Nanobody design against an archaeal nucleotidyl transferase domain protein

The target is an archaeal protein containing a polymerase nucleotidyl transferase domain. The site considered here combines strands with neighbouring helices and loops. All structures and binding effects below come from computation, and none has been measured.

Target sequence: MVRFSILFKNENLSKIIEFFLQNPSVELNQTELGRKLKMSKMTIIKWLSFLAKKEIINIKKMEVSNLCSLNKGKPLVKQLKILNNLMDVEELEDKFRDLSVNIQIYMYGSAARGEDVEDSDVDLLVVSDYLNSGGRAVSKKRPREVAGDRIISEIGELSKKIRREIKPVFFTSSEWINMEKNDKAFYERVEKDKIEILKLRWI

Starting nanobody: EVQLVESGGGLVQAGGSLGLSCSASGLTFRFYEHGWYRQAPGKQREFVARIDYFGNTDYADTVKGRFTISRDNAKNTVYLQMNSLKPEDTAVYYCSSRQGDAPDYWGQGTLVTVSS

This is the structural model for those sequences.
Amino acid sequence: MVRFSILFKNENLSKIIEFFLQNPSVELNQTELGRKLKMSKMTIIKWLSFLAKKEIINIKKMEVSNLCSLNKGKPLVKQLKILNNLMDVEELEDKFRDLSVNIQIYMYGSAARGEDVEDSDVDLLVVSDYLNSGGRAVSKKRPREVAGDRIISEIGELSKKIRREIKPVFFTSSEWINMEKNDKAFYERVEKDKIEILKLRWI
Amino acid sequence: EVQLVESGGGLVQAGGSLGLSCSASGLTFRFYEHGWYRQAPGKQREFVARIDYFGNTDYADTVKGRFTISRDNAKNTVYLQMNSLKPEDTAVYYCSSRQGDAPDYWGQGTLVTVSS
Repeated sequence: MVRFSILFKNENLSKIIEFFLQNPSVELNQTELGRKLKMSKMTIIKWLSFLAKKEIINIKKMEVSNLCSLNKGKPLVKQLKILNNLMDVEELEDKFRDLSVNIQIYMYGSAARGEDVEDSDVDLLVVSDYLNSGGRAVSKKRPREVAGDRIISEIGELSKKIRREIKPVFFTSSEWINMEKNDKAFYERVEKDKIEILKLRWI
Repeated sequence: EVQLVESGGGLVQAGGSLGLSCSASGLTFRFYEHGWYRQAPGKQREFVARIDYFGNTDYADTVKGRFTISRDNAKNTVYLQMNSLKPEDTAVYYCSSRQGDAPDYWGQGTLVTVSS
């Protein structure tokens, strides 16, 4: 039986799982993995054997050493990849909590399908009718905050923090709806893949 | 509906200067990367310059030091200042706007002719 309490029951086990989810294309031997994670050979062998039995990783037996990699073909592993990708961008909600505009952010593309690799972009769809609500004070008593520049800056900082390129696209609701006419294949692929990350509203 | 409208093309002597403008409507201009491409008769369209929404610029090697791209987000306009023009700069110049994996938008183009 595979449950969160079983997969994440030990800090070293969790670090090994995280390493492979963040390095889905990597294939390395047990000695190098232990060196990268600063874990003893006994610890590495124990947890790699456990993860191999659960089919989370593959172990390829070689004449000199065993090579370990993420079992990307397993549906459960694909879902763990998606969860890991959502965790990478989770703090955007806290970063944007005080924005004074309605905004919806979705993840799409390979990261949303759990098919991303190390150099894949994290694709975000940002939809808001107020991205360019623009340059004009609401009442002359208080200038409107420029939400668009803030959003770009915080995404850029997060991209550096997680060491992954985050690639946002920004649309008003009407611009996004019109995309169905402009490029139906792109629109439908994004709509099929998208996962809501956050929804902020004034109301 | 998205529209990109180029202007400022025309005839200019070699060594001269010309400024192109591209006015955008129907899109949220500030979040697009904007660029200029050109197509000489009988040739494929080639990259000239681009400017991202942070203001970072990139240029084709053939125009570096002579051409300058800029943007004015308040006017929804992207510019291409072309200095030290050469006959080989003769082309139809196209404005483009793009975001990530979304489709590119293109203008109709403006003709620039550089005479000897």

Numbering runs sequentially along each chain, without an antibody scheme. Every change is in the nanobody, and each design is compared with the template, meaning the best design so far. The starting nanobody cannot be placed reliably on the target.

1. Ala102Pro, in CDR3, is predicted to be damaging. Proline restricts the loop backbone, but neither version settles on the target, so there are no contacts to explain the drop. The template stays.

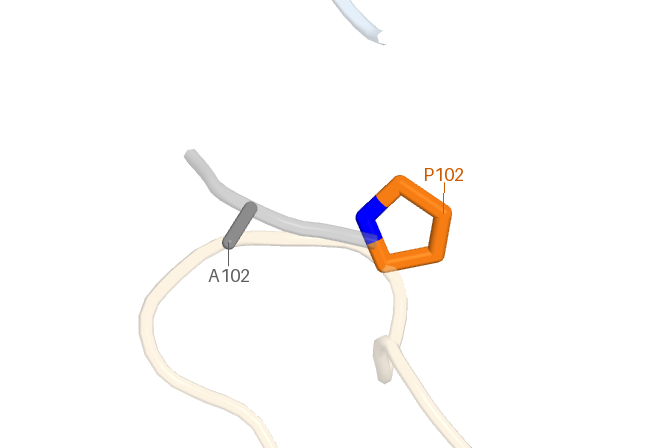
Ala102Pro, with no target residue near enough to draw; close-ups show old side chains in gray, new ones in orange and target residues in blue. Dashes in these pictures mark polar contacts in a single prediction; the text goes by what most predictions agree on, which may be fewer bonds.

2. With Asp101Pro + Ala102Lys + Tyr105Trp, all in CDR3, computed binding goes up sharply. A defined pose emerges, with Pro101 against target Phe186, Lys102 grazing target Asp183 and Trp105 making no lasting contact. A proline ring plausibly suits an aromatic neighbour better than a charged aspartate does, though the three changes share the credit. This becomes the template.

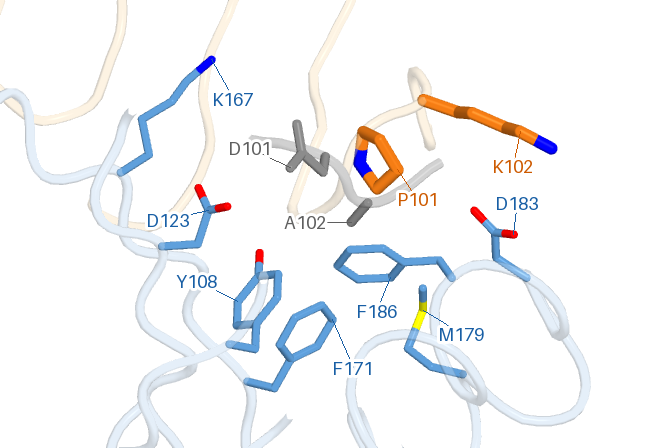
Asp101Pro and Ala102Lys, with target residues including Phe171, Met179, Asp183 and Phe186.

3. Leu27Ile, in CDR1, is predicted to be tolerated, with essentially no difference. Leucine only brushes target Gly134, and its isomer has no persistent contact, so little seems to be at stake. The template keeps leucine.

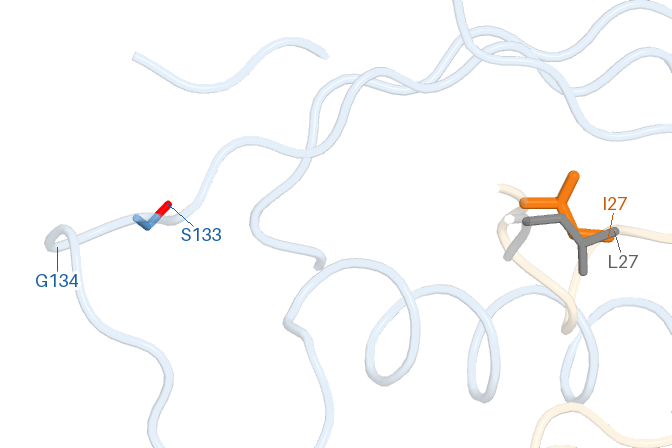
Leu27Ile beside target Ser133 and Gly134.

4. Leu27Asn makes computed binding go down. The light touch on target Gly134 disappears, and the polar amide finds no partner. Isoleucine loses the same touch harmlessly, so the contacts do not explain this result. The change is dropped.

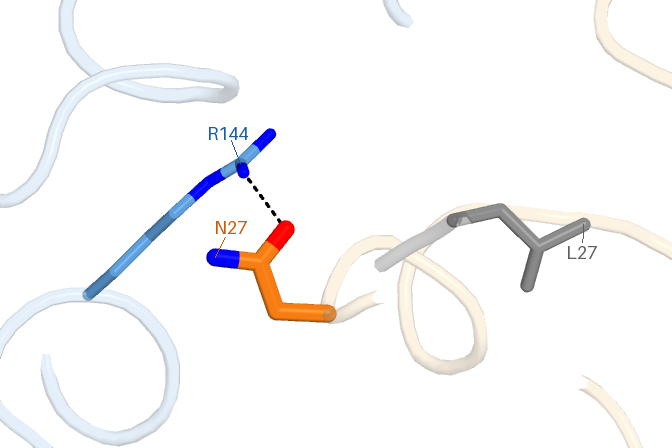
Leu27Asn near target Arg144.

5. Leu27Asn + Arg30Lys + Arg98Ser is predicted to be severely damaging, and the nanobody no longer docks convincingly. In the template, CDR1's Arg30 forms a salt bridge with target Asp149 and lies against target Ile152. Arg98 in CDR3 has no regular target contact, though it could support the loop's shape. The cause cannot be assigned to one change, and none is kept.

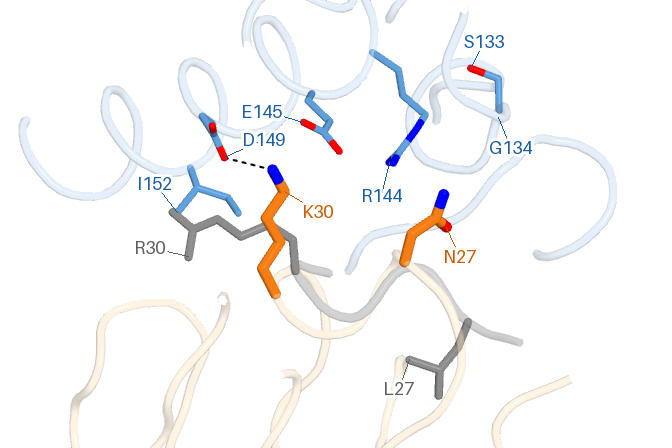
Arg30Lys and Leu27Asn, with target residues including Gly134, Asp149 and Ile152.

6. Tyr53Met + Asp104Arg is predicted to be advantageous. In CDR2, Met53 covers the same target residues as tyrosine: Ile152, Pro168 and Phe170. Its flexible, nonpolar chain may fit this hydrophobic patch more comfortably. In CDR3, Arg104 just reaches target Phe171, Met179 and Asn182, where aspartate had no stable contact. The nanobody's Gln99 also trades a hydrogen bond to target Glu175 for packing on target Val169 and Phe170. Either change could be responsible, and both enter the template.

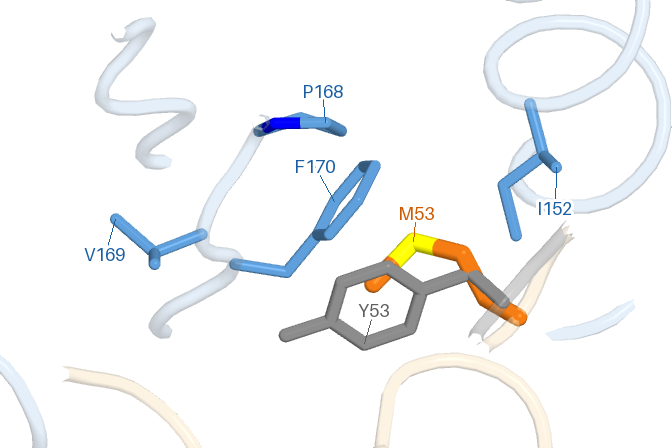
Tyr53Met among target Ile152, Pro168, Val169 and Phe170.

7. Computed binding goes down with Gly100Ala + Pro101Ser + Lys102Tyr in CDR3. Ala100 keeps glycine's faint contact with target Val169 but not with Phe186. Ser101 merely skims target Asp183 and Phe186, where proline sat against the aromatic ring. Tyr102 lies on target Phe171 and Met179 instead of lysine's partner Asp183, and the nanobody's Gln99 loses its packing on Phe171. The new tyrosine contacts apparently cannot offset the losses, so the template stands.

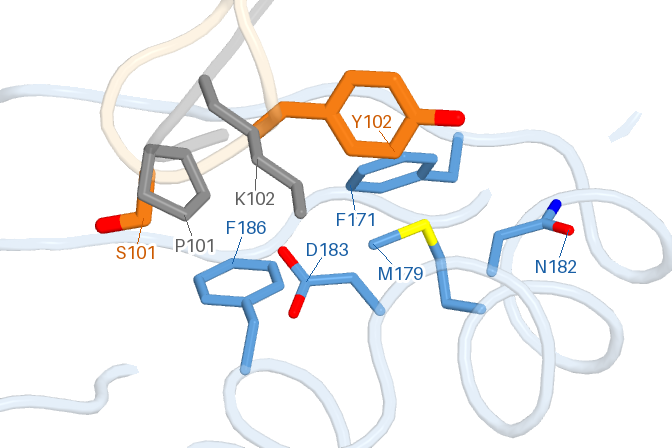
Lys102Tyr and Pro101Ser, with target Phe171, Met179, Asp183 and Phe186.

8. Arg30Lys + Phe54Ile is predicted to be damaging. Lys30 preserves the salt bridge to target Asp149 and hydrogen-bonds to the backbone of target Glu145. In CDR2, Ile54 retains phenylalanine's target neighbours Ile152, Ile155, Gly156 and Pro168, and adds Ile166. The nanobody's Asn56 gains a backbone partner in that same Ile166, while its Gln99 swings back to target Glu175. These contacts offer no clear reason for the decline, though a broad ring may fill the patch better than isoleucine. Neither change is kept.

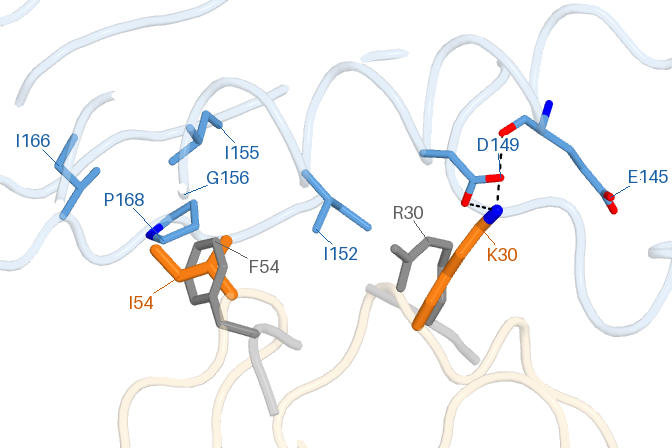
Phe54Ile and Arg30Lys, with target residues including Asp149, Ile152, Ile155 and Pro168.

9. Tyr32Phe, in CDR1, is predicted to be tolerated, leaving things about level. Neither ring holds a contact with the target, so the hydroxyl looks dispensable. The nanobody's Gln99 again leaves target Val169 and Phe170 for Glu175, which suggests that this switch matters little by itself. Tyrosine stays in the template.

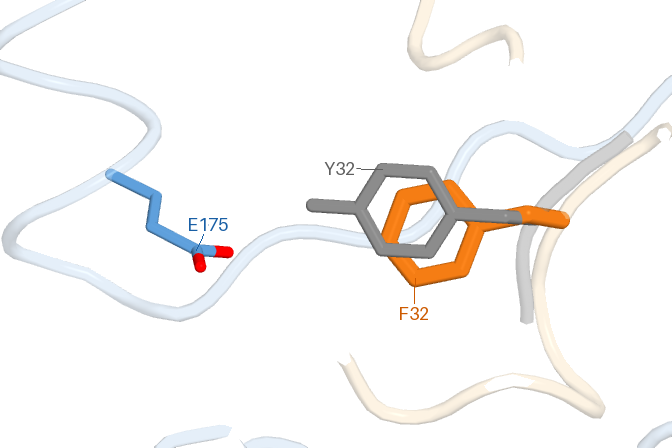
Tyr32Phe near target Glu175.

10. For Met53Tyr + Pro101Ser + Lys102Ala, computed binding goes down steeply, and the nanobody shifts on the target. Tyr53 keeps methionine's packing partners and adds a hydrogen bond to the backbone of target Pro168. Ser101 still meets target Phe186 and bonds to target Asp183, while Ala102 gives up lysine's contact with that aspartate. The extra hydrogen bonds do not rescue a design that undoes three earlier changes, and it is discarded.

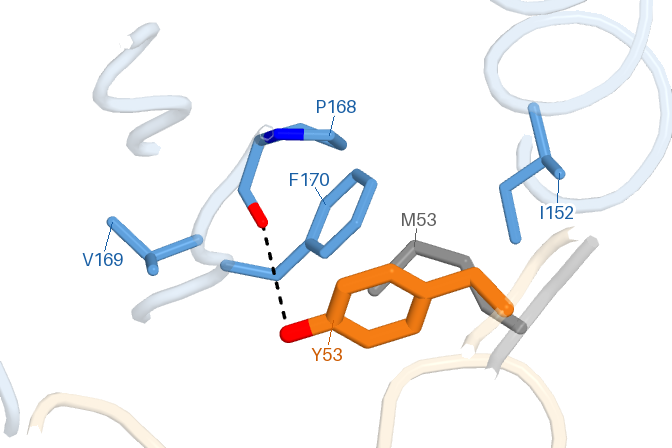
Met53Tyr with target Ile152, Pro168, Val169 and Phe170.

11. Thr28Asp + Met53Ile + Phe54Thr is predicted to be highly damaging, leaving no dependable pose. Thr28 in CDR1 has no consistent target contact in the template, whereas Met53 and Phe54 together cover the patch around target Ile152 and Pro168. Shorter, beta-branched replacements probably cover it poorly, although the added negative charge could also contribute. The template is unchanged.

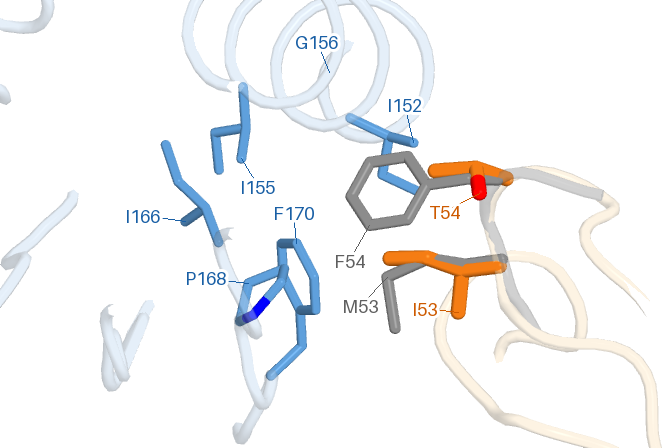
Phe54Thr and Met53Ile, with target residues including Ile152, Ile155, Pro168 and Phe170.

12. Leu27Asn, now on the template carrying Met53 and Arg104, is predicted to be advantageous. Leucine has no sustained contact here, but asparagine hydrogen-bonds to the backbone of target Asn132 and nestles against Asn132 and Gly134. The nanobody's Gln99 also returns to target Glu175. The same change hurts in design 4, where it finds no partner, so its value seems to depend on how the rest of the nanobody positions CDR1. Asn27 joins the template.

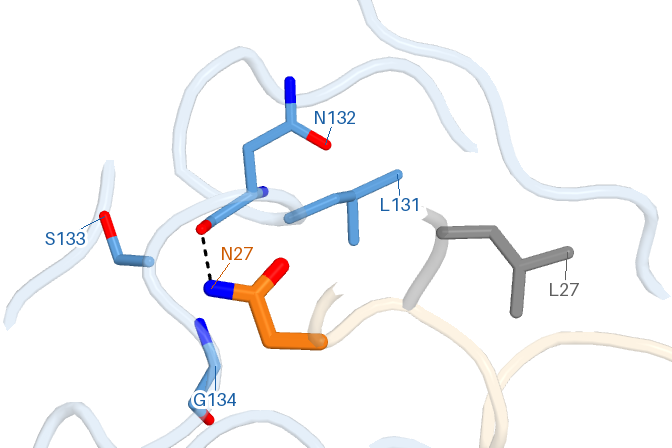
Leu27Asn beside target Leu131, Asn132, Ser133 and Gly134.

13. Phe31Thr + Phe54Tyr + Arg104His sends computed binding far down, and the pose moves. CDR1's Phe31 sits among target Leu131, Gly148, Ile152 and Phe170. Threonine keeps only Phe170 and turns to the backbone of target Ser133 and Gly134. Tyr54 exchanges packing on target Pro168 for a hydrogen bond to the Ile166 backbone, and His104 loses arginine's marginal contacts.

Elsewhere in the nanobody, Asn27 loses its hydrogen bond, Met53 leaves target Phe170, and Asp52 approaches the like-charged target Glu165. New polar contacts seem a poor substitute for hydrophobic packing, and the template is retained.

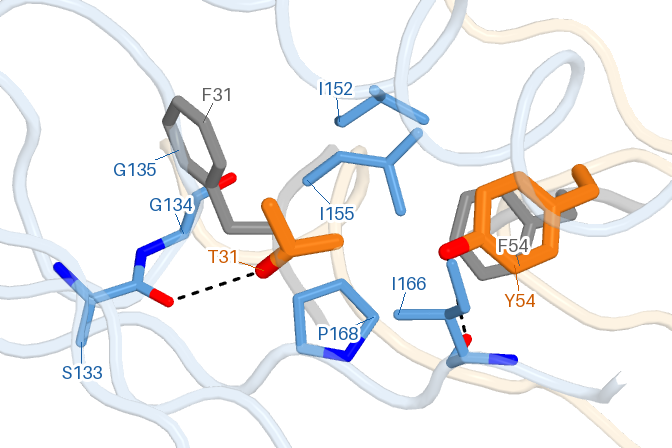
Phe54Tyr and Phe31Thr, with target residues including Ser133, Gly134, Ile152 and Ile166.

14. Phe31Lys + Phe54Trp + Gly100Pro is predicted to be very damaging, with no credible placement on the target. Lysine brings charge to a nonpolar position, and tryptophan may be too large for the space beside target Ile155 and Gly156. Proline constrains CDR3 where glycine lightly touches target Val169 and Phe171. Any of these could be the cause, and all are dropped.

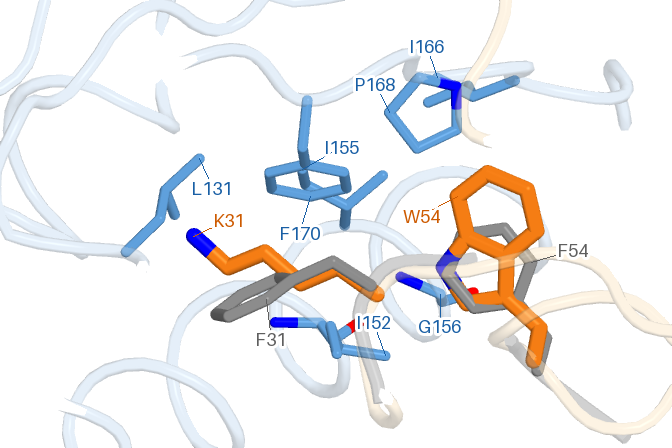
Phe54Trp and Phe31Lys, with target residues including Leu131, Ile152, Ile155 and Phe170.

15. With Pro101Ser alone, computed binding goes down. Serine remains against target Phe186 and even adds a hydrogen bond to target Asp183. Proline's nonpolar ring or its stiffening of the loop is presumably worth more, which may also account for part of the losses in designs 7 and 10. Pro101 stays.

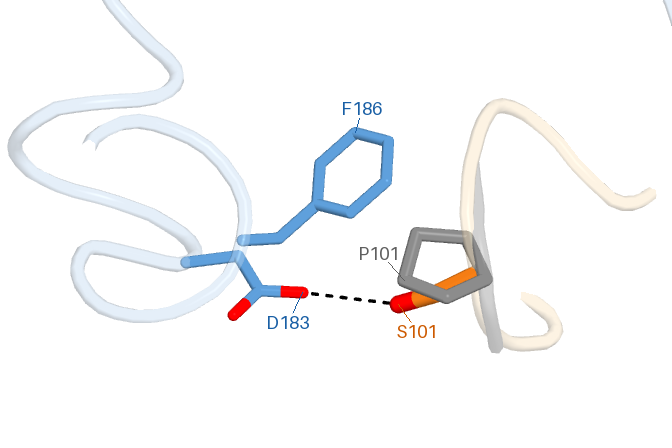
Pro101Ser with target Asp183 and Phe186.

16. Phe31Leu + Phe54Thr is predicted to be strongly damaging. Leu31 keeps target Gly148 and Phe170 but loses Leu131 and Ile152, while Thr54 hardly reaches Ile152 and leaves the rest of its patch. The nanobody's Asn56 gains a hydrogen bond to target Glu165, but its Asn27 loses the one to target Asn132. Shrinking both rings probably leaves too much hydrophobic surface uncovered, and the template holds.

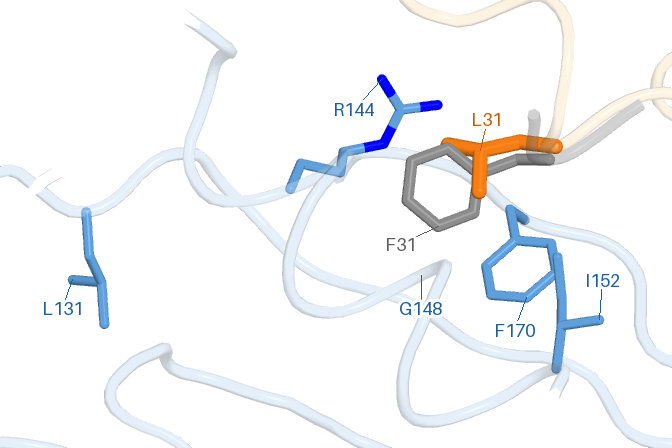
Phe31Leu, with target residues including Leu131, Gly148, Ile152 and Phe170.

The best design overall is design 12, carrying Leu27Asn + Tyr53Met + Asp101Pro + Ala102Lys + Asp104Arg + Tyr105Trp. Its predicted binding is far better than the starting nanobody's, though confidence in the modelled interface is only moderate.

Final nanobody: EVQLVESGGGLVQAGGSLGLSCSASGNTFRFYEHGWYRQAPGKQREFVARIDMFGNTDYADTVKGRFTISRDNAKNTVYLQMNSLKPEDTAVYYCSSRQGPKPRWWGQGTLVTVSS

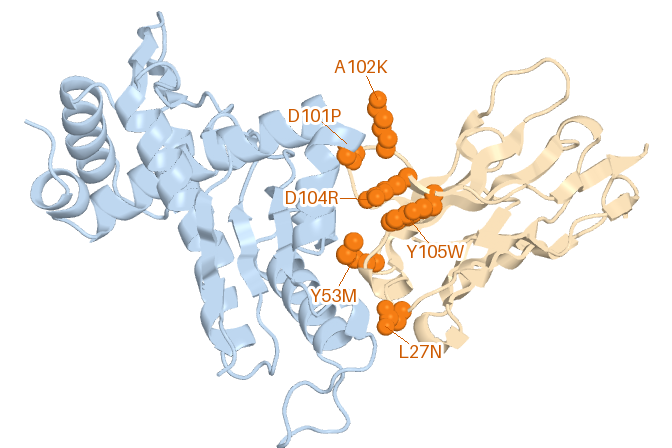
The final complex, with the target in pale blue, the nanobody in pale orange and side chains that differ from the start as orange spheres.

For this target, the predictions favor a hydrophobic centre made of the nanobody's Phe31, Met53 and Phe54. All three meet target Ile152, and together they cover target Leu131, Ile155, Pro168 and Phe170. Phenylalanine looks preferable at 31 and 54, with methionine at 53, although these positions are only ever changed in combination.

Around that centre, the predictions favor a positive side chain at nanobody position 30, here arginine, facing target Asp149, and proline at 101 against target Phe186. Asparagine at 27 helps when it can reach the backbone of target Asn132. The nanobody's Gln99, never varied, hydrogen-bonds to target Glu175 and the Phe170 backbone. Its Lys102, Arg104 and Trp105 arrive in successful combinations, but their individual worth is unknown.

The predictions argue against smaller, polar or charged replacements for the two phenylalanines, and against giving up Pro101 or central hydrophobic packing for an extra hydrogen bond.